Mutating a nanobody against a PASTA domain-containing protein

The target, a PASTA domain-containing protein from Amycolatopsis, or possibly one domain of it: MAKDNVSRKLNYGGSRQPVPKLVGLTAESALAASARAGVPVVAAGPGDDPRPLLAEHGTVVRQHPEAGHPLGLSNWVMVWTEQNGASEQEAPRVEGSE

The starting nanobody: QVQLVESGGGLVQAGGSLRLSCTASGRTSDIGPMAWFRQAPGKERDRVSAISRSSAYIWYHDSVKGRFTISRDNAKNTVYLQMNSLKPEDTAVYYCAALARSPSNGLKFEDYWGQGTQVTVSS

Predicted complex (target, then binder):
Amino acid sequence: MAKDNVSRKLNYGGSRQPVPKLVGLTAESALAASARAGVPVVAAGPGDDPRPLLAEHGTVVRQHPEAGHPLGLSNWVMVWTEQNGASEQEAPRVEGSE
Amino acid sequence: QVQLVESGGGLVQAGGSLRLSCTASGRTSDIGPMAWFRQAPGKERDRVSAISRSSAYIWYHDSVKGRFTISRDNAKNTVYLQMNSLKPEDTAVYYCAALARSPSNGLKFEDYWGQGTQVTVSS
Repeated sequence: MAKDNVSRKLNYGGSRQPVPKLVGLTAESALAASARAGVPVVAAGPGDDPRPLLAEHGTVVRQHPEAGHPLGLSNWVMVWTEQNGASEQEAPRVEGSE
Repeated sequence: QVQLVESGGGLVQAGGSLRLSCTASGRTSDIGPMAWFRQAPGKERDRVSAISRSSAYIWYHDSVKGRFTISRDNAKNTVYLQMNSLKPEDTAVYYCAALARSPSNGLKFEDYWGQGTQVTVSS
């Protein structure tokens, strides 16, 4: 193939479905966005093995592939999620928007 | 850092079977999913099948579902593609691919590709 960067895009099988932007969304919103885009989404499990993404998994903080890129060789987008920050904290208030 | 070598291609009559193998060497502990792609003359390289490290997630292109089976043996660092009920339209160069974490940045992933193996299905 002619160029390395172009060859990497062609190596992904020419997928036309760009990965949606999921970073910053809740897992629930990410599930909805991936469904609208027709792009399968999975959560990162131990050793980065895929597992089902569940609505209660918190906020997406990282994704692979990045938004706007074609799907990679695995045919799914993987997300990493975090709950309320890095450590246990005071219980959030139940009222209103969080 | 990761090398992939495919084998098992060849010439077969329609309706026949072939089994492709792809063996990884190098930094194989960093490999997650592995996949098979194929490229027919004048066409883009297309996805055929993918398998997660644990084999818990497997995907097939609709055109091969029911005829092809992907599997992997992590002790041998090998992924297989069993191809049954082959058709002339399956004729292509088949490529093995793997996604692995970058050794310099564990938050990044790198794609590795084999050299390809020719599969020719005659009518």

The site on the target included strand residues Val42, Asp48 to Arg51, Arg62, His64 and Trp80, with loops around Tyr12 and from Leu71 to Trp76. Numbering runs sequentially along each chain, not by an antibody scheme, and residues belong to the nanobody unless assigned to the target.

All structures and outcomes here came from computation, not experiment. Each trial mutated the incumbent, the best design so far, and was compared with it.

Trial 1 put lysine in place of Trp59 and tyrosine in place of Arg101, and it underperformed badly in silico. Trp59 in CDR2 had rested on the target's Asn75, while Arg101 in CDR3 had formed a salt bridge with its Asp48. The variant could not be placed reliably, and either loss may have mattered.

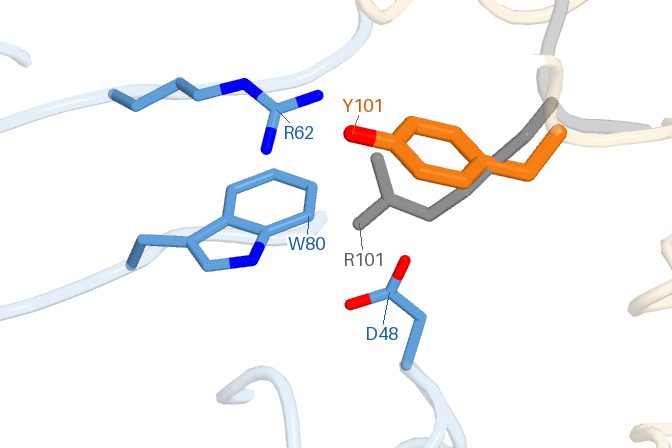
Tyrosine in place of Arg101, laid onto the earlier pose near target Asp48, Arg62 and Trp80, with the old side chain gray, the new one orange and target residues blue. Each close-up shows one of several predicted models, with close polar atoms joined by dashes; the text goes by what most predictions agree on, which may be fewer bonds.

With histidines in place of Ser54 and Ala56 in CDR2, trial 2 underperformed. His56 added hydrogen bonds to the target's Asp49 and Arg51, but position 54 lost its side-chain bond to that aspartate, and Arg53 lost its backbone bond to it. The larger rings may have unsettled a well-fitted loop.

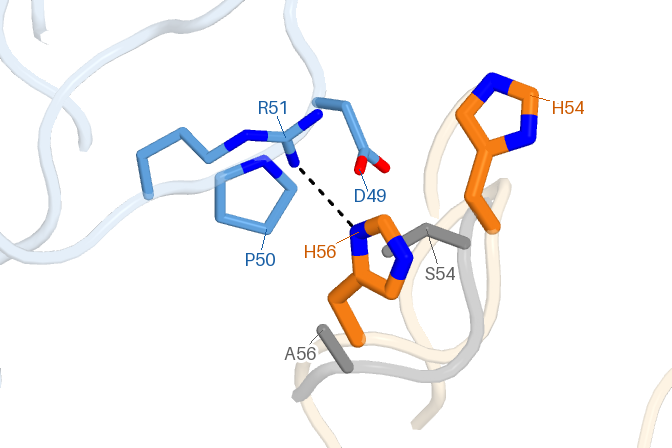
Histidines in place of Ser54 and Ala56, with target Asp49, Pro50 and Arg51.

Trial 3, arginine in place of Pro33 and tyrosine in place of Ser52, underperformed by a wide margin. Pro33 in CDR1 had lain against the target's Leu73 and Ser74, and Ser52 in CDR2 against its Pro50 and Trp76. No dependable complex emerged, perhaps because these spots lacked room for large side chains.

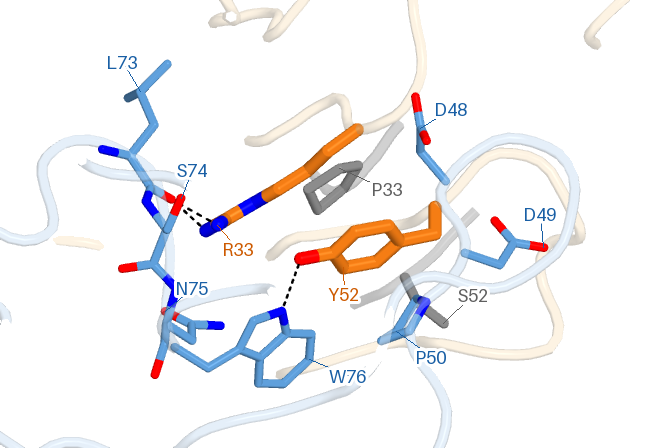
Arginine in place of Pro33 and tyrosine in place of Ser52, with target Pro50, Leu73, Ser74 and Trp76.

Glutamine in place of Trp59 underperformed in trial 4. It only grazed the target's Asn75, and Ser52 lost contact with the target's Trp76. New contacts elsewhere did not compensate, suggesting that the broad tryptophan ring offered a surface that a slender polar chain could not.

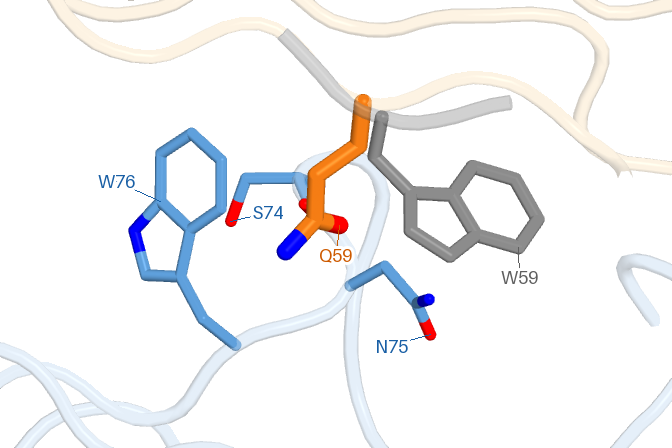
Glutamine in place of Trp59, with target Ser74, Asn75 and Trp76.

Trial 5 tried tyrosine in place of Ala98 in CDR3 and underperformed the incumbent. Both side chains merely brushed the target's Leu73, while Pro33 traded that leucine for the target's Trp76. The added bulk gained no packing of its own, though the contacts did not clearly explain the decline.

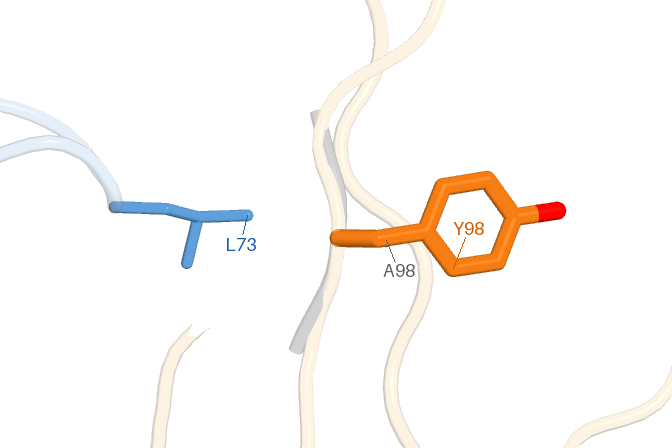
Tyrosine in place of Ala98 near target Leu73, with the old binder laid onto the new pose.

In trial 6, isoleucine in place of Tyr57 outperformed in silico and became the incumbent. This CDR2 residue kept the tyrosine's contacts with the target's Val42, Pro50, Arg51 and Trp76, and also reached its Pro52. Pro33 and Ala50 now met that tryptophan, and Ser54 hydrogen-bonded to the target's Arg51. A compact, branched hydrocarbon apparently nestled better into this largely nonpolar patch.

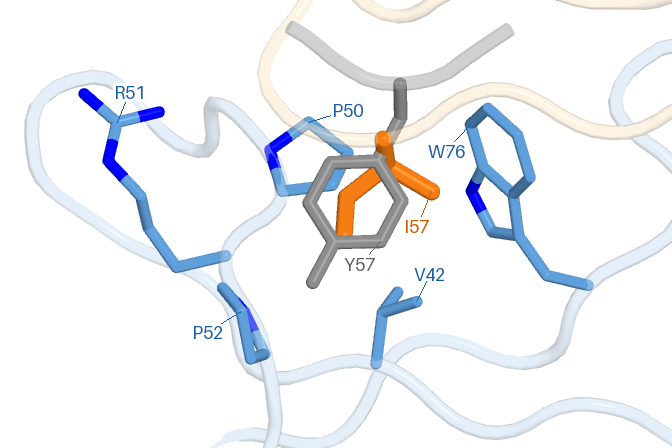
Isoleucine in place of Tyr57, with target Val42, Pro50, Arg51, Pro52 and Trp76.

Trial 7 combined threonine in place of Pro33 with methionine in place of Asp111, and underperformed heavily. Thr33 kept the proline's partners, and Met111 in CDR3 reached beyond the target's Leu73 to its Leu10 and Gly72. Ser52 slipped off the target's Trp76, but that alone hardly explained so large a drop.

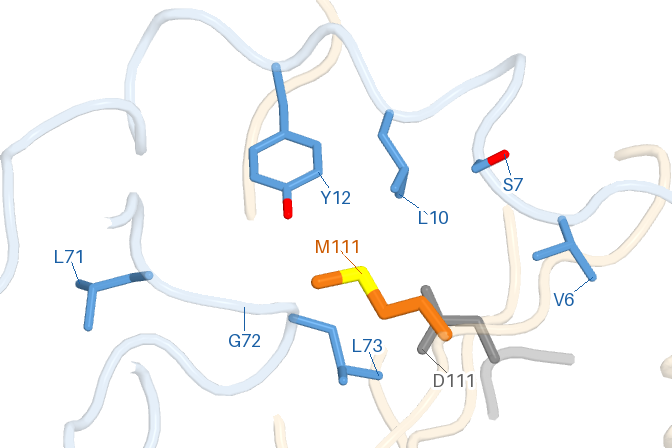
Methionine in place of Asp111, with target Leu10, Gly72 and Leu73.

Tryptophan in place of Ser52, with serine in place of Glu110, underperformed severely in trial 8. The model found no trustworthy arrangement. Glu110 in CDR3 had made no lasting contact, so crowding against the target's Pro50 and Trp76 at position 52 seemed the likelier cause.

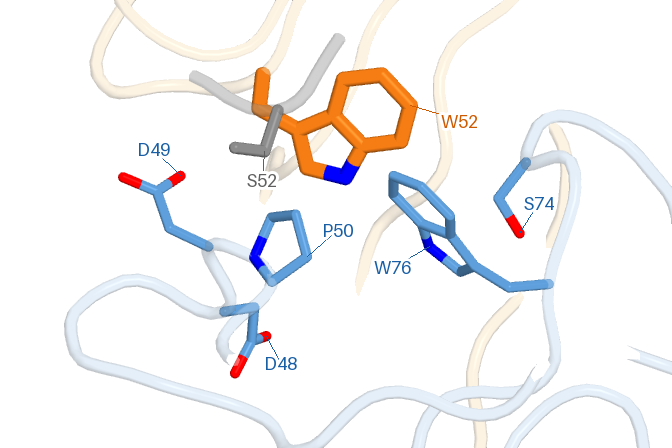
Tryptophan in place of Ser52, with target Asp49, Pro50 and Trp76.

Trial 9 made a single mutation, methionine in place of Ser52, and also underperformed greatly. Even this flexible side chain, unaccompanied, left the complex uncertain. The space beside the target's Pro50 and Trp76 appeared to admit only something small.

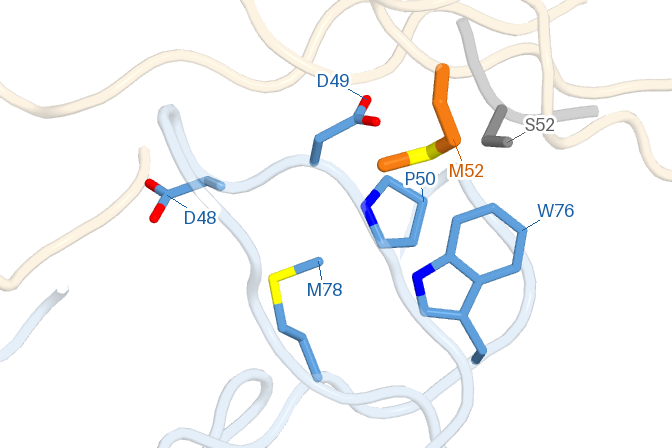
Methionine in place of Ser52, with target Asp49, Pro50 and Trp76.

Histidine in place of Arg101 roughly matched the incumbent in trial 10 and was not kept. The arginine's salt bridge to the target's Asp48 became a hydrogen bond, and its bond to the target's Gly47 backbone disappeared, as did Leu107's backbone bond to the target's Arg62. A polar partner for the aspartate seemed sufficient.

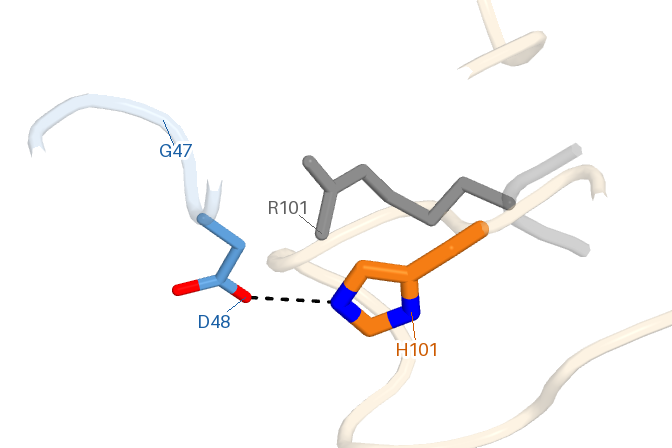
Histidine in place of Arg101, with target Gly47 and Asp48.

Trial 11 paired glycine in place of Ser52 with arginine in place of Leu107. It outperformed the incumbent, and both mutations were carried forward. Gly52 only skimmed the target's Asp49, Pro50 and Trp76, possibly easing a tight fit. Arg107 in CDR3 kept the leucine's packing and backbone bond with the target's Arg62, despite their like charges. Neither mutation was tested alone.

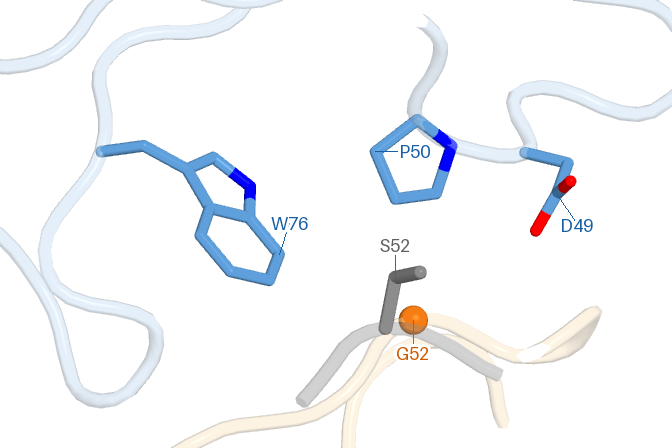
Glycine in place of Ser52, with target Asp49, Pro50 and Trp76.

Serine in place of Gly52 and tyrosine in place of Arg107 underperformed in trial 12. The serine again pressed on the target's Pro50 and Trp76, while Tyr107 held its Arg62 without the charge repulsion. This fitted a preference for glycine at 52, although the tyrosine could also have been responsible.

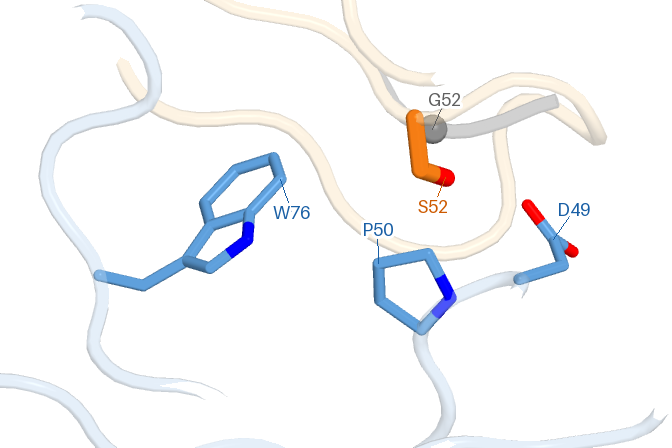
Serine in place of Gly52, with target Asp49, Pro50 and Trp76.

Trial 13 introduced phenylalanine in place of Ala50 and tryptophan in place of Asp111, and underperformed drastically. Ala50 in CDR2 had sat against the target's Ser74 and Trp76, and Asp111 against its Leu73. The variant had no credible docked position, plausibly because one or both rings crowded that target loop.

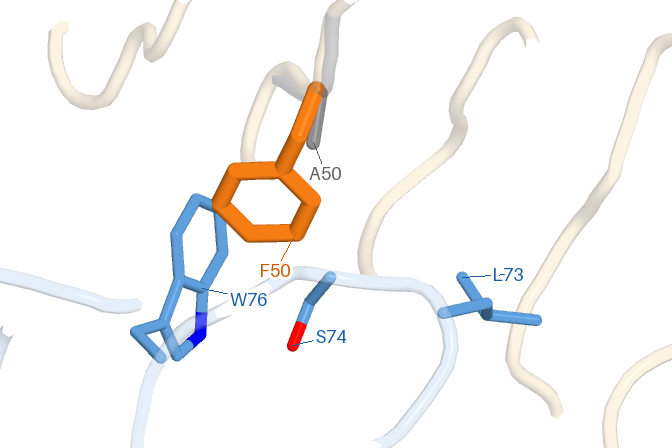
Phenylalanine in place of Ala50, laid onto the earlier pose near target Leu73, Ser74 and Trp76.

With glycine in place of Ser54 and leucine in place of Ala98, trial 14 underperformed. Gly54 kept the backbone bond to the target's Asp49 but had no hydroxyl to offer it, and Leu98 still scarcely reached the target's Leu73. Either mutation could have contributed, since both echoed earlier setbacks at these positions.

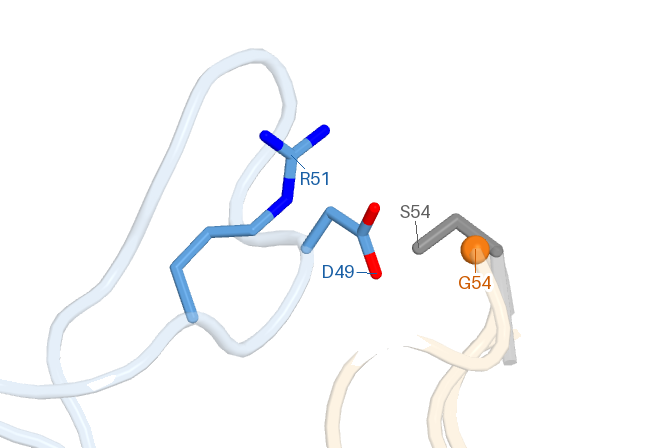
Glycine in place of Ser54, with target Asp49 and Arg51.

Trial 15, aspartate in place of Ala35 and glycine in place of Ala56, underperformed sharply. Ala35 in CDR1 had lightly touched the target's Leu73, and Ala56 its Asp49 to Arg51. The complex could no longer be modelled with confidence. Burying a charge beside leucine may have been costly, or glycine may have loosened CDR2.

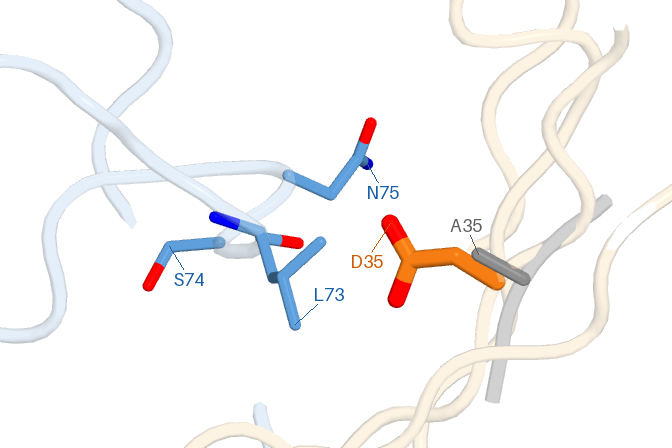
Aspartate in place of Ala35, with target Leu73, Ser74 and Asn75.

Arginine in place of Gly32 and aspartate in place of Pro33 outperformed in trial 16, giving a new incumbent. Position 32 in CDR1, previously without a stable contact, now hydrogen-bonded to the backbone of the target's Gly47. Asp33 kept the proline's packing with the target's Ser74 and Trp76 and added hydrogen bonds to both, whose hydroxyl and ring NH suit a carboxylate. Either mutation or both could have supplied the gain.

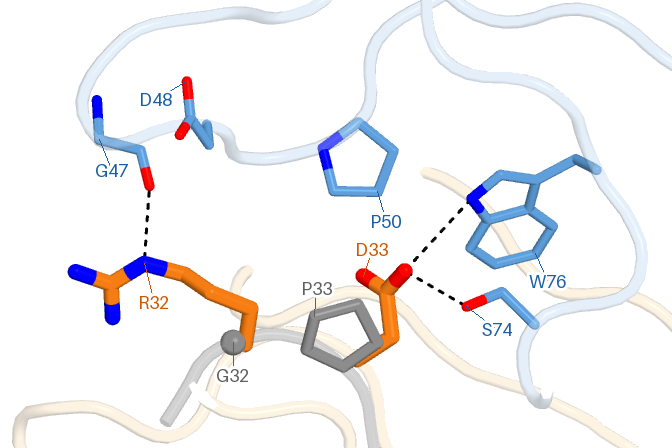
Arginine in place of Gly32 and aspartate in place of Pro33, with target Gly47, Ser74 and Trp76.

In trial 17, aspartate in place of Arg107 performed about level with the incumbent, which stayed. Repulsion from the target's Arg62 became a salt bridge, and the backbone bond survived, but framework residues Phe37 and Trp113 lost contact with the target's Tyr12. Either these effects cancelled or charge mattered little here.

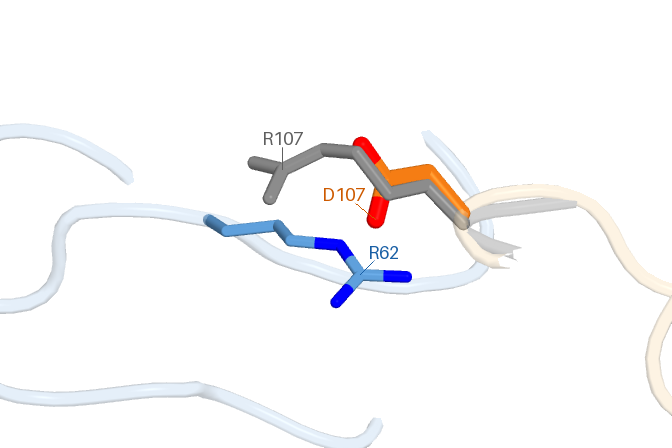
Aspartate in place of Arg107 near target Arg62, with the old binder laid onto the new pose.

Trial 18 set isoleucine in place of Ala50 and glycine in place of Arg53, and underperformed substantially. Gly53 preserved the backbone bond to the target's Asp49. Ile50 gained contact with the target's Asn75, but Asp33 lost its packing and its bond to the target's Trp76. The bulkier residue may have wedged that loop away from CDR1.

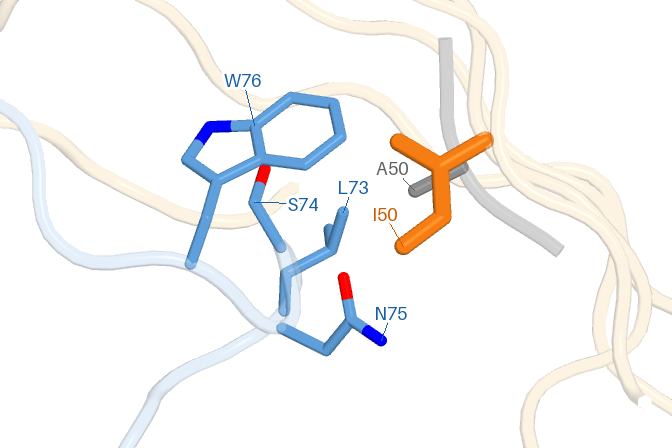
Isoleucine in place of Ala50, with target Leu73, Ser74, Asn75 and Trp76.

Tyrosine in place of Ile51 and phenylalanine in place of Arg107 underperformed by a long way in trial 19. Position 51 in CDR2 remained marginal to the target's Trp76, and Phe107 touched the target's Arg62 without the backbone bond. Arg32 switched partners, and framework Arg47 lost its bond to the target's Leu71, suggesting a wider shift that either mutation might have caused.

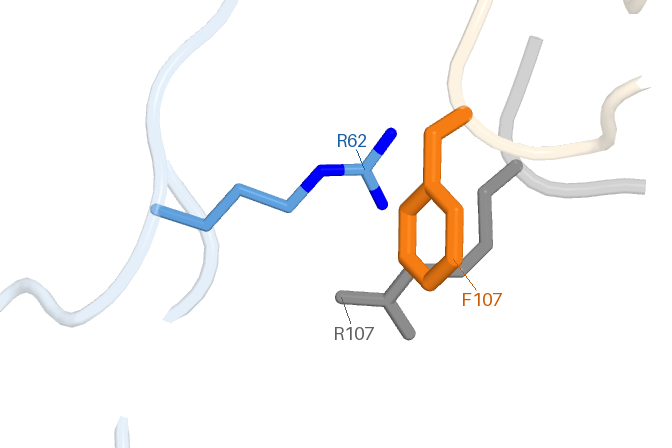
Phenylalanine in place of Arg107, with target Arg62.

The best design was that of trial 16, carrying Arg32, Asp33, Gly52, Ile57 and Arg107. It far outperformed the starting nanobody in silico, and its interface was predicted with confidence.

Its sequence: QVQLVESGGGLVQAGGSLRLSCTASGRTSDIRDMAWFRQAPGKERDRVSAIGRSSAIIWYHDSVKGRFTISRDNAKNTVYLQMNSLKPEDTAVYYCAALARSPSNGRKFEDYWGQGTQVTVSS

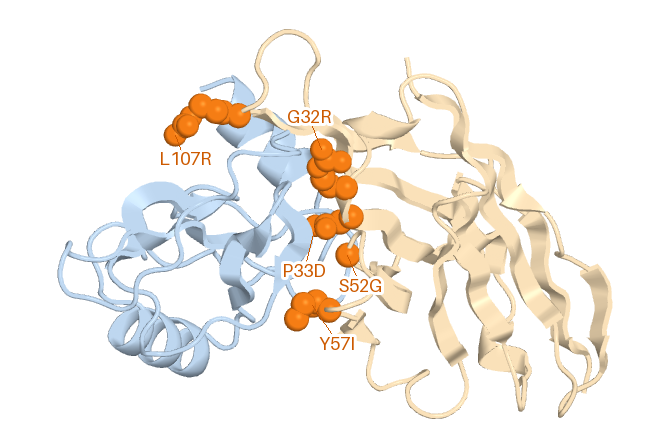
The final complex, with the target pale blue, the nanobody pale orange and side chains that differ from the start as orange spheres.

The predictions favored a close, uncrowded fit around the target's Pro50 and its Leu73 to Trp76 loop. That meant compact, hydrophobic isoleucine at binder position 57, broad tryptophan at 59, and small residues at 52 and probably 50. Arg32 and Asp33, favored as a pair, supplied hydrogen bonds to the target's Gly47, Ser74 and Trp76.

The target's Asp48 accepted arginine or histidine at 101, and its Asp49 appeared to prefer serine at 54. Position 107 tolerated either charge, with its backbone bonded to the target's Arg62. Phe109 covered the target's His64 and Trp80, and framework residues including Phe37 and Arg47 held its Tyr12 and neighboring loop, though these were never varied.

The predictions most clearly disfavored bulk at 52, and also went against enlarging Ala98. Larger residues at 50 or 111 and a charge at 35 looked risky, but were tried only alongside other mutations.